# Side-chain swaps in a minibinder for a LuxR family regulator

A lysine on a surface loop, offering both a positive charge and a long hydrocarbon stem, marks the site considered here. The target is a LuxR family transcriptional regulator from Bacillales, possibly a single domain of it. All structures and binding outcomes below are computed predictions, not measurements.

Target sequence: MAMHLSEKEKEVAILVAQGMKDIEIAQRLFISRRRVGEIIFSIKVKWEIISRVQIGILACHLGWVCPPVDALYDEVRQHKRGLTYA

Starting binder, a helical protein of 82 residues: SEEERAELRRLIIAAYAYQLSAAVANLEEESDEELARRWRREARNAWRALNALLRELGLPPISYRRLERLAKRIARELRRAQ

Predicted starting complex, target first:
């Protein structure tokens, strides 16, 4: 079972899902780039994943954020919703 | 149904390719070699995770090259839409 993220970890996960680089996240949240890397590592450990791409997959699947091309991704996500109860 | 399974595979691959397209765009703009290597590593790990999920679901895998090509295509389409 995946562990819950702290509020800071959730903030970082959302920005990762939007495609931001570590330096951009650091600037946005007023923390060091090194700290951003530590947070991303913690998310990977808690969610038992190996790539930050998976952070974006899970954040959108959880309904936290979908990237700027919402129409395309919403269509994909809507089909997934139909499959979960079949 | 076979049609539903093929659709599921396509949707899962599309979701991964979409997220990978952001990494591809960042890589194409990245001048720092260390950061470029990190993005390439993230992409390979994403491909491994995708195929592990597909295998668990009994769905055919996708090659890294085909996934990467799809991600690059999506990245180009996203730039056009802006």
């Amino acid at each position: 079972m995946a562990m819950h993220l702290s509020e800071k970890e959730k903030e970082v996960a959302i920005l990762v899902a939007q495609g931001m680089k570590d330096i951009e996240i650091a600037q946005r949240l007023f923390i060091s780039r090194r700290r951003v890397g530590e947070i991303i590592f913690s998310i990977k450990v808690k969610w038992e994943i190996i790539s930050r791409v998976q952070i974006g997959i899970l954040a959108c699947h959880l309904g936290w954020v979908c990237p700027p091309v919402d129409a395309l991704y919403d269509e994909v996500r809507q089909h997934k919703r139909g499959l979960t109860y079949a | 149904s076979e049609e539903e399974r093929a659709e599921l595979r396509r949707l899962i691959i599309a979701a991964y390719a979409y997220q990978l397209s952001a990494a591809v765009a960042n890589l194409e703009e990245e001048s720092d070699e260390e950061l470029a290597r990190r993005w390439r590593r993230e992409a390979r790990n994403a491909w491994r995770a995708l195929n592990a999920l597909l295998r668990e679901l009994g769905l055919p895998p996708i090659s890294y090259r085909r996934l990467e090509r799809l991600a690059k295509r999506i990245a180009r389409e996203l730039r056009r839409a802006q």

The binder's first helix lies against target Gly19, Lys21, Gly56, Ile57, Pro67 and Val69, while its second meets target Lys44 and the stretch from Ile50 to Gln54. Each design is made from the best design so far and compared with it.

1. Glu30Arg reverses the charge of a binder loop residue that forms a salt bridge with target Lys21. Predicted binding is sharply reduced. The variant has no reliable modeled placement, but repulsion between arginine and lysine is a likely cause.

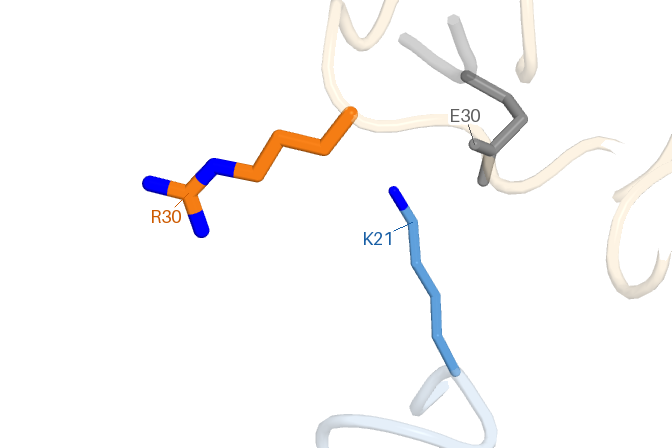
Glu30Arg is overlaid on the earlier pose near target Lys21, with the old side chain gray, the new one orange and target residues blue. Each close-up shows one of several predicted models, with close polar atoms joined by dashes; some don't hold up in repeat predictions, and the text doesn't count them.

2. Asn45Glu/Ala46Lys alters helix 2, where Asn45 rests on target Ile50 and hydrogen-bonds to its backbone, and Ala46 lies against target Val53. The design scores far below the start, and its position on the target is uncertain. Long, charged side chains probably suit this nonpolar patch poorly, though neither swap can be blamed individually.

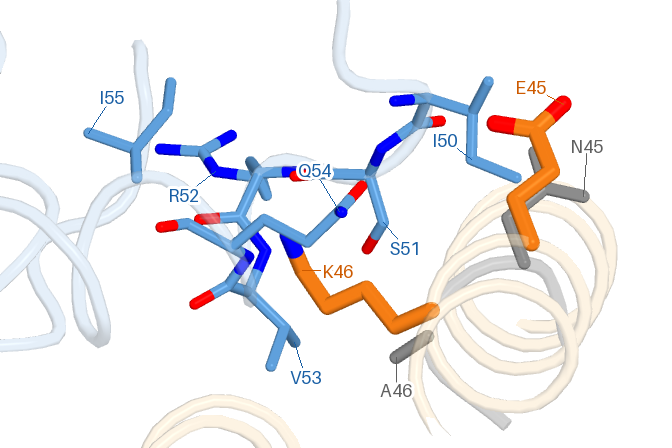
Asn45Glu/Ala46Lys is overlaid on the earlier pose beside target Ile50 through Ile55.

3. Asn26Gln lengthens a helix 1 amide that touches target Lys21 and hydrogen-bonds to the backbone of target Gly19. Predicted binding is essentially unchanged, so the start is retained. Glutamine still touches Lys21 but bonds to the backbone of target Asp22 instead, apparently an even trade.

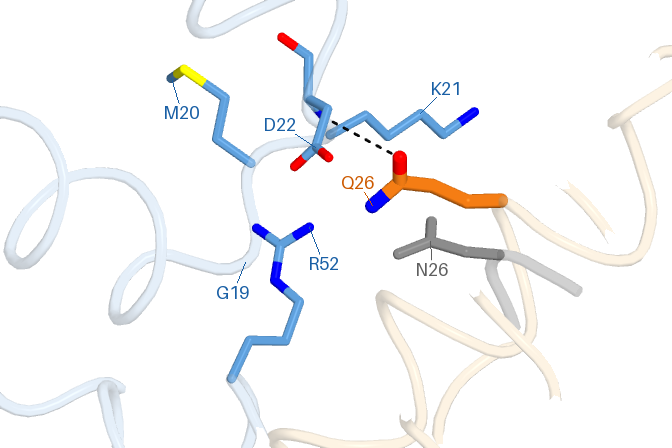
Asn26Gln is shown with target Gly19, Lys21 and Asp22.

4. Ala15Gly removes a helix 1 methyl group that only grazes target Ile57. The predicted effect is strongly negative, and no dependable complex emerges. So slight a contact hardly explains the loss; the flexibility of glycine may instead destabilize the helix.

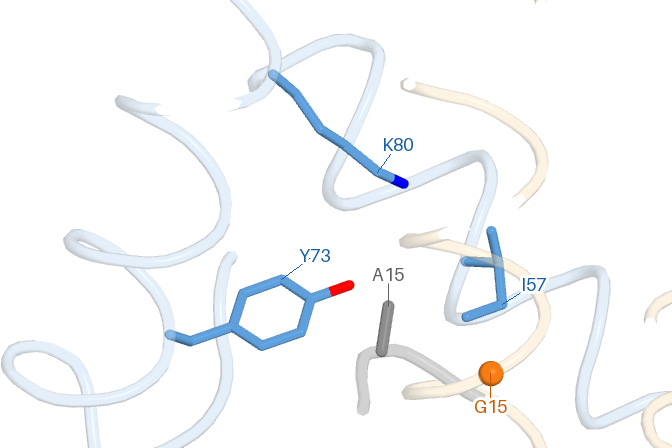
Ala15Gly is overlaid on the earlier pose with target Ile57, Tyr73 and Lys80.

5. Tyr16Trp/Glu30Arg enlarges the helix 1 ring that rests on target Ile57 and again replaces the partner of target Lys21. This design is expected to be a much weaker binder, and it cannot be placed with confidence. Because Glu30Arg alone gives a large loss, the result says little about tryptophan.

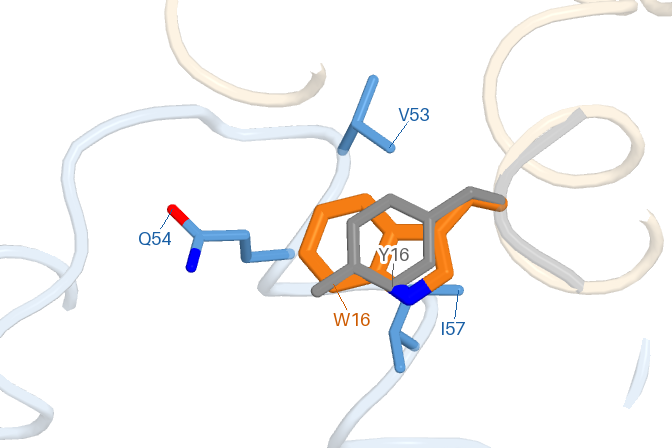
Tyr16Trp is overlaid on the earlier pose near target Val53, Gln54 and Ile57.

6. Glu42Val replaces a well-connected helix 2 residue, which forms a salt bridge with target Lys44 and both hydrogen-bonds to and lies against target Ser51 and Arg52. The swap is predicted to be harmful. The new contacts are uncertain, but valine has neither charge nor side-chain hydrogen bonding, so much of this network is presumably lost.

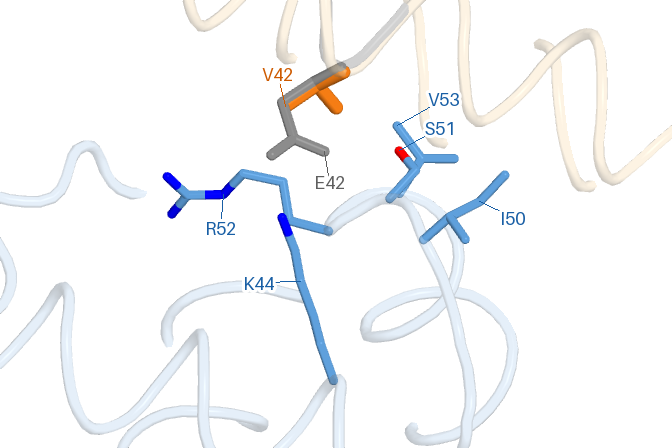
Glu42Val is overlaid on the earlier pose among target Lys44, Ser51 and Arg52.

7. Asn26Gln/Arg38Tyr repeats the swap beside target Gly19 and Lys21 and replaces a helix 2 arginine that has no lasting target contact. Predicted binding is improved, and both swaps are carried forward. Gln26 again reaches the backbone of target Asp22, while Tyr38 just brushes target Arg52. Binder Ala49 gains contact with target Ile50, and binder Glu42 loses a hydrogen bond to target Ser51. Since Asn26Gln alone is neutral, Tyr38 seems responsible, by itself or with Gln26, although its light contact does not explain why.

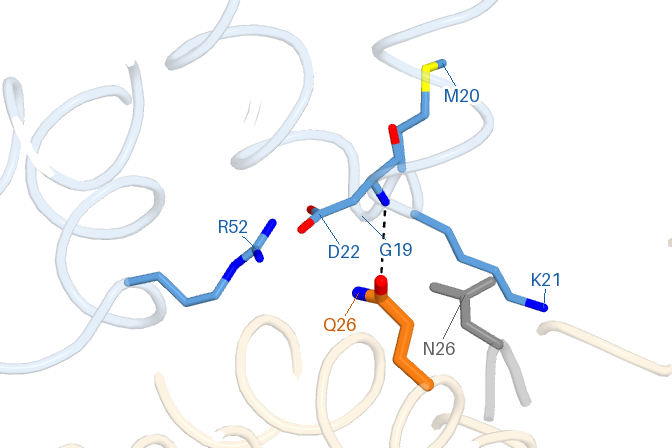
Asn26Gln is shown with target Gly19 through Asp22 and Arg52.

8. Ala22Asn puts an amide in helix 1 where alanine scarcely reaches target Gly19. The design scores above the best design so far and takes its place. Asn22 settles against Gly19, probably because a longer polar side chain suits the exposed backbone of that loop. In helix 3, binder Ile74 gains contact with target Leu72, while binder Glu77 comes near the like-charged target Glu75.

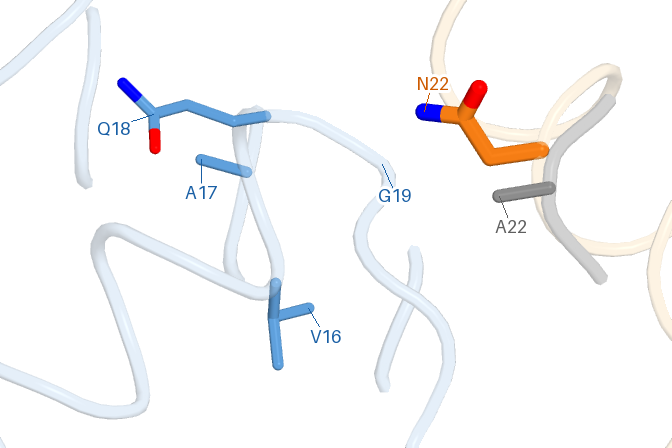
Ala22Asn is shown beside target Val16 through Gly19.

9. Ala23Val enlarges a helix 1 residue in marginal contact with target Val53. The predicted effect is positive, and the swap is kept. Val23 rests against target Arg52, which binder Tyr38 no longer packs against. Binder Tyr16 and Leu20 gain contact with target Val53, and binder Gln19 with target Ala17, suggesting that the added bulk seats the whole helix more snugly.

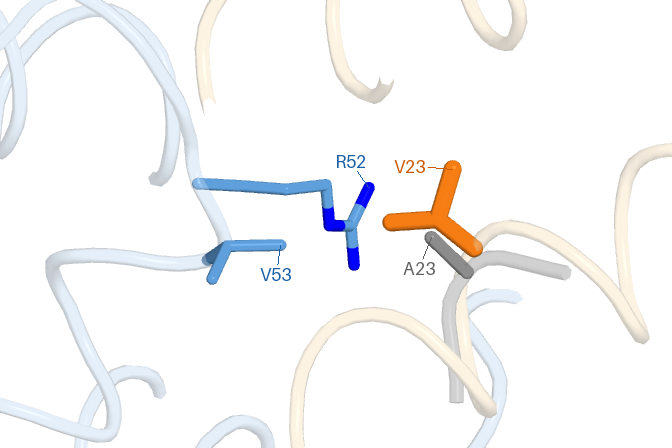
Ala23Val is shown with target Arg52 and Val53.

10. Tyr16Phe/Gln19Ile removes polar groups from helix 1. Both old residues touch target Val53 and Ile57, and Gln19 also meets target Gly56 and Ala17, hydrogen-bonding to the latter's backbone. Predicted binding is greatly reduced. Phe16 keeps the ring's contacts, whereas Ile19 gives up Ala17 and reaches target Pro67; binder Ala49 also leaves target Ile50. The lost backbone bond is a plausible cause, but the swaps are not tested separately.

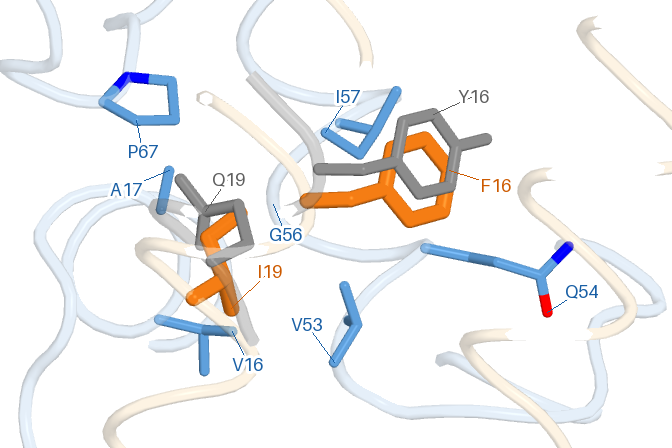
Tyr16Phe/Gln19Ile is shown with target Ala17, Val53, Gly56, Ile57 and Pro67.

11. Arg10Met/Arg73Leu replaces arginines in helices 1 and 3, neither of which consistently touches the target. The pair is predicted to be harmless but brings no clear gain and is not kept. Binder Met10 meets target Tyr73 and Val76, and binder Leu73 meets target His79. These contacts may be too peripheral to matter.

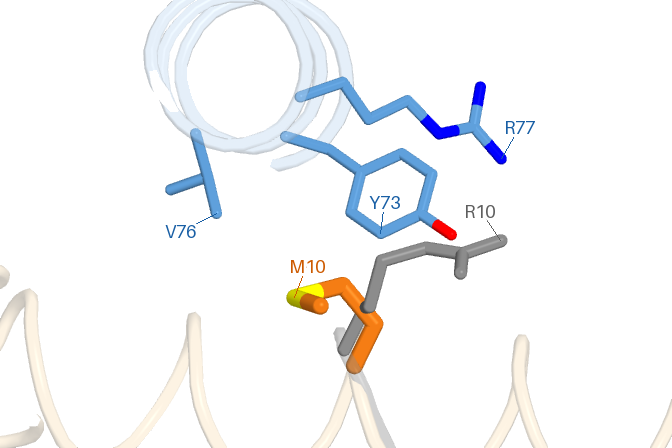
Arg10Met is shown with target Tyr73, Val76 and Arg77.

12. Glu29Ser/Ala49Asp changes a helix 1 glutamate that now pairs with target Lys21 and a helix 2 alanine lying on target Ile50 and Gln54. The design scores far below the best design so far. Ser29 hardly reaches Lys21, and Asp49 hydrogen-bonds to Gln54 but loses Ile50. The missing salt bridge, the new charge beside a nonpolar residue, or both could be responsible.

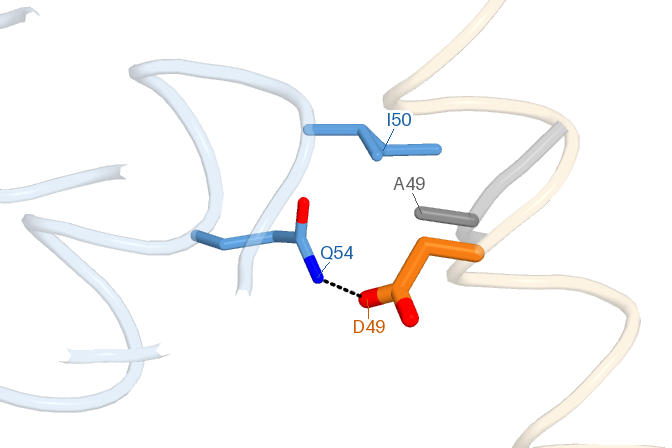
Ala49Asp is shown with target Ile50 and Gln54.

13. Glu7Lys/Tyr16Val alters helix 1, where Glu7 skims target Arg77 and Tyr16 covers target Val53 and Ile57. A much weaker binder is expected. Lys7 lightly touches target Tyr73, while Val16 keeps Ile57 but loses Val53. Removing the broad ring seems the likelier cause, although the charge reversal may contribute.

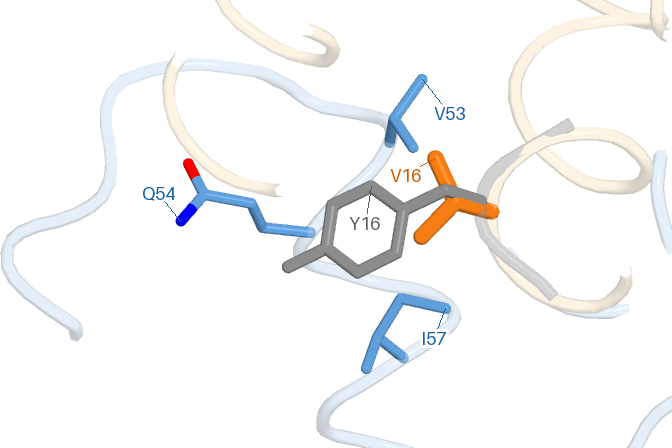
Tyr16Val is shown with target Val53, Gln54 and Ile57.

14. Ala15Val adds bulk to the helix 1 alanine that grazes target Ile57. Predicted binding is reduced, even though valine makes fuller contact with target Ile57 and Val69. The contacts do not account for this. Glycine and valine both favor helices less than alanine does, which may explain why each fares worse here.

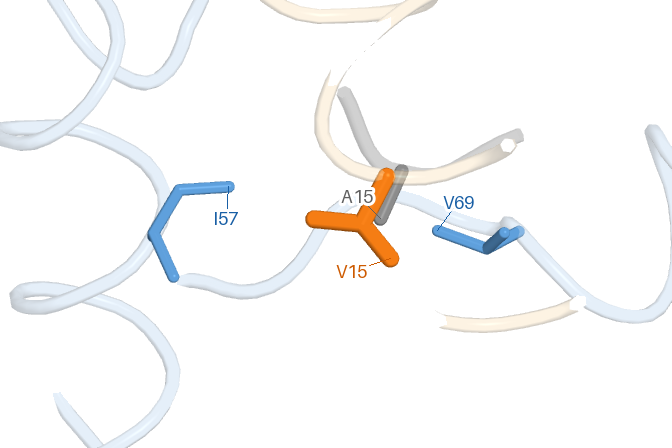
Ala15Val is shown with target Ile57 and Val69.

15. Leu20Tyr/Glu29Gln replaces the helix 1 leucine on target Val53 and neutralizes the glutamate paired with target Lys21. The combination is predicted to be very harmful. Tyr20 makes only glancing contact with Val53, and Gln29 holds Lys21 by a hydrogen bond in place of the salt bridge. Binder Asn22 also loses its bond to the backbone of target Gly19. Poorer packing and weaker charge attraction may each play a part.

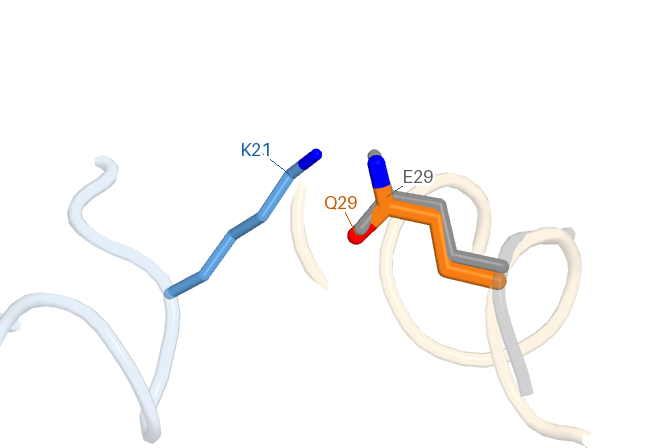
Glu29Gln is shown near target Lys21, with the old binder overlaid on the new pose.

16. Asn22Ile makes a polar helix 1 position nonpolar. In the best design so far, Asn22 touches target Gly19 and hydrogen-bonds to the backbone of target Gly19 and Met20. The predicted effect is large and negative. Ile22 still touches Gly19 but makes no such bonds, while binder Gln19 loses its packing against target Ala17 and binder Glu42 against target Arg52. This loop appears to need a hydrogen-bonding partner more than added bulk.

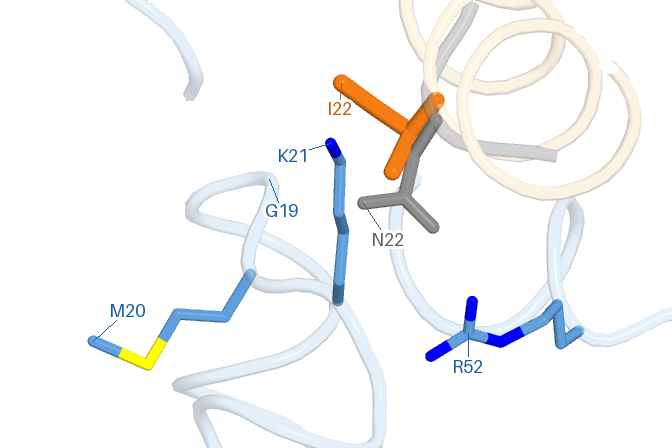
Asn22Ile is shown with target Gly19, Met20, Lys21 and Arg52.

The best design overall is design 9, which carries Ala22Asn/Ala23Val/Asn26Gln/Arg38Tyr. Its predicted binding is far better than that of the start, and its interface is modeled with confidence.

Final sequence: SEEERAELRRLIIAAYAYQLSNVVAQLEEESDEELARYWRREARNAWRALNALLRELGLPPISYRRLERLAKRIARELRRAQ

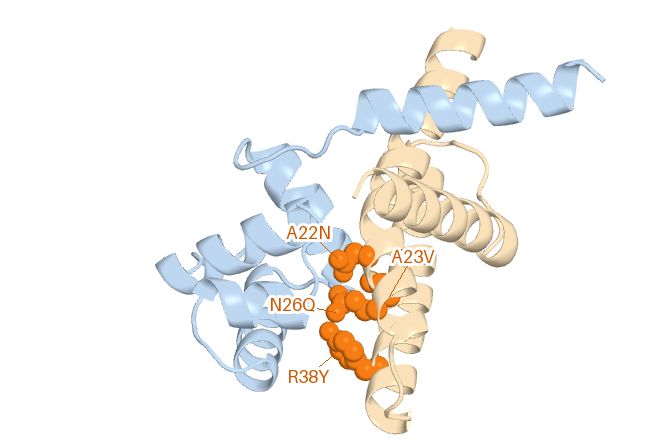
The final complex has the target in pale blue and the binder in pale orange, with side chains that differ from the start as orange spheres.

The predictions favor a binder that covers target Val53 and Ile57 with a close-fitting, largely nonpolar surface. Binder Tyr16, Leu20 and Ala46 supply it, with Val23 adding modest bulk against target Arg52 and Tyr18 extending it to target Pro67 and Leu72. Alanine is preferred to glycine or valine at binder position 15. The case for a ring at 16, leucine at 20 and small uncharged residues at 46 and 49 rests on paired swaps and is less certain.

Around this center, the models favor amides that hydrogen-bond to the target's backbone: binder Asn22 to Gly19 and Met20 most clearly, and probably Gln19 to Ala17 and Asn45 to Ile50. Either asparagine or glutamine serves at position 26. Acidic side chains suit the basic rim, where binder Glu29, Glu30 and Glu42 pair in the final model with target Lys21, Arg33 and Lys44, respectively. The predictions argue against removing or reversing these charges, exchanging the backbone-binding amides for hydrocarbon, or placing new charges against the nonpolar patch.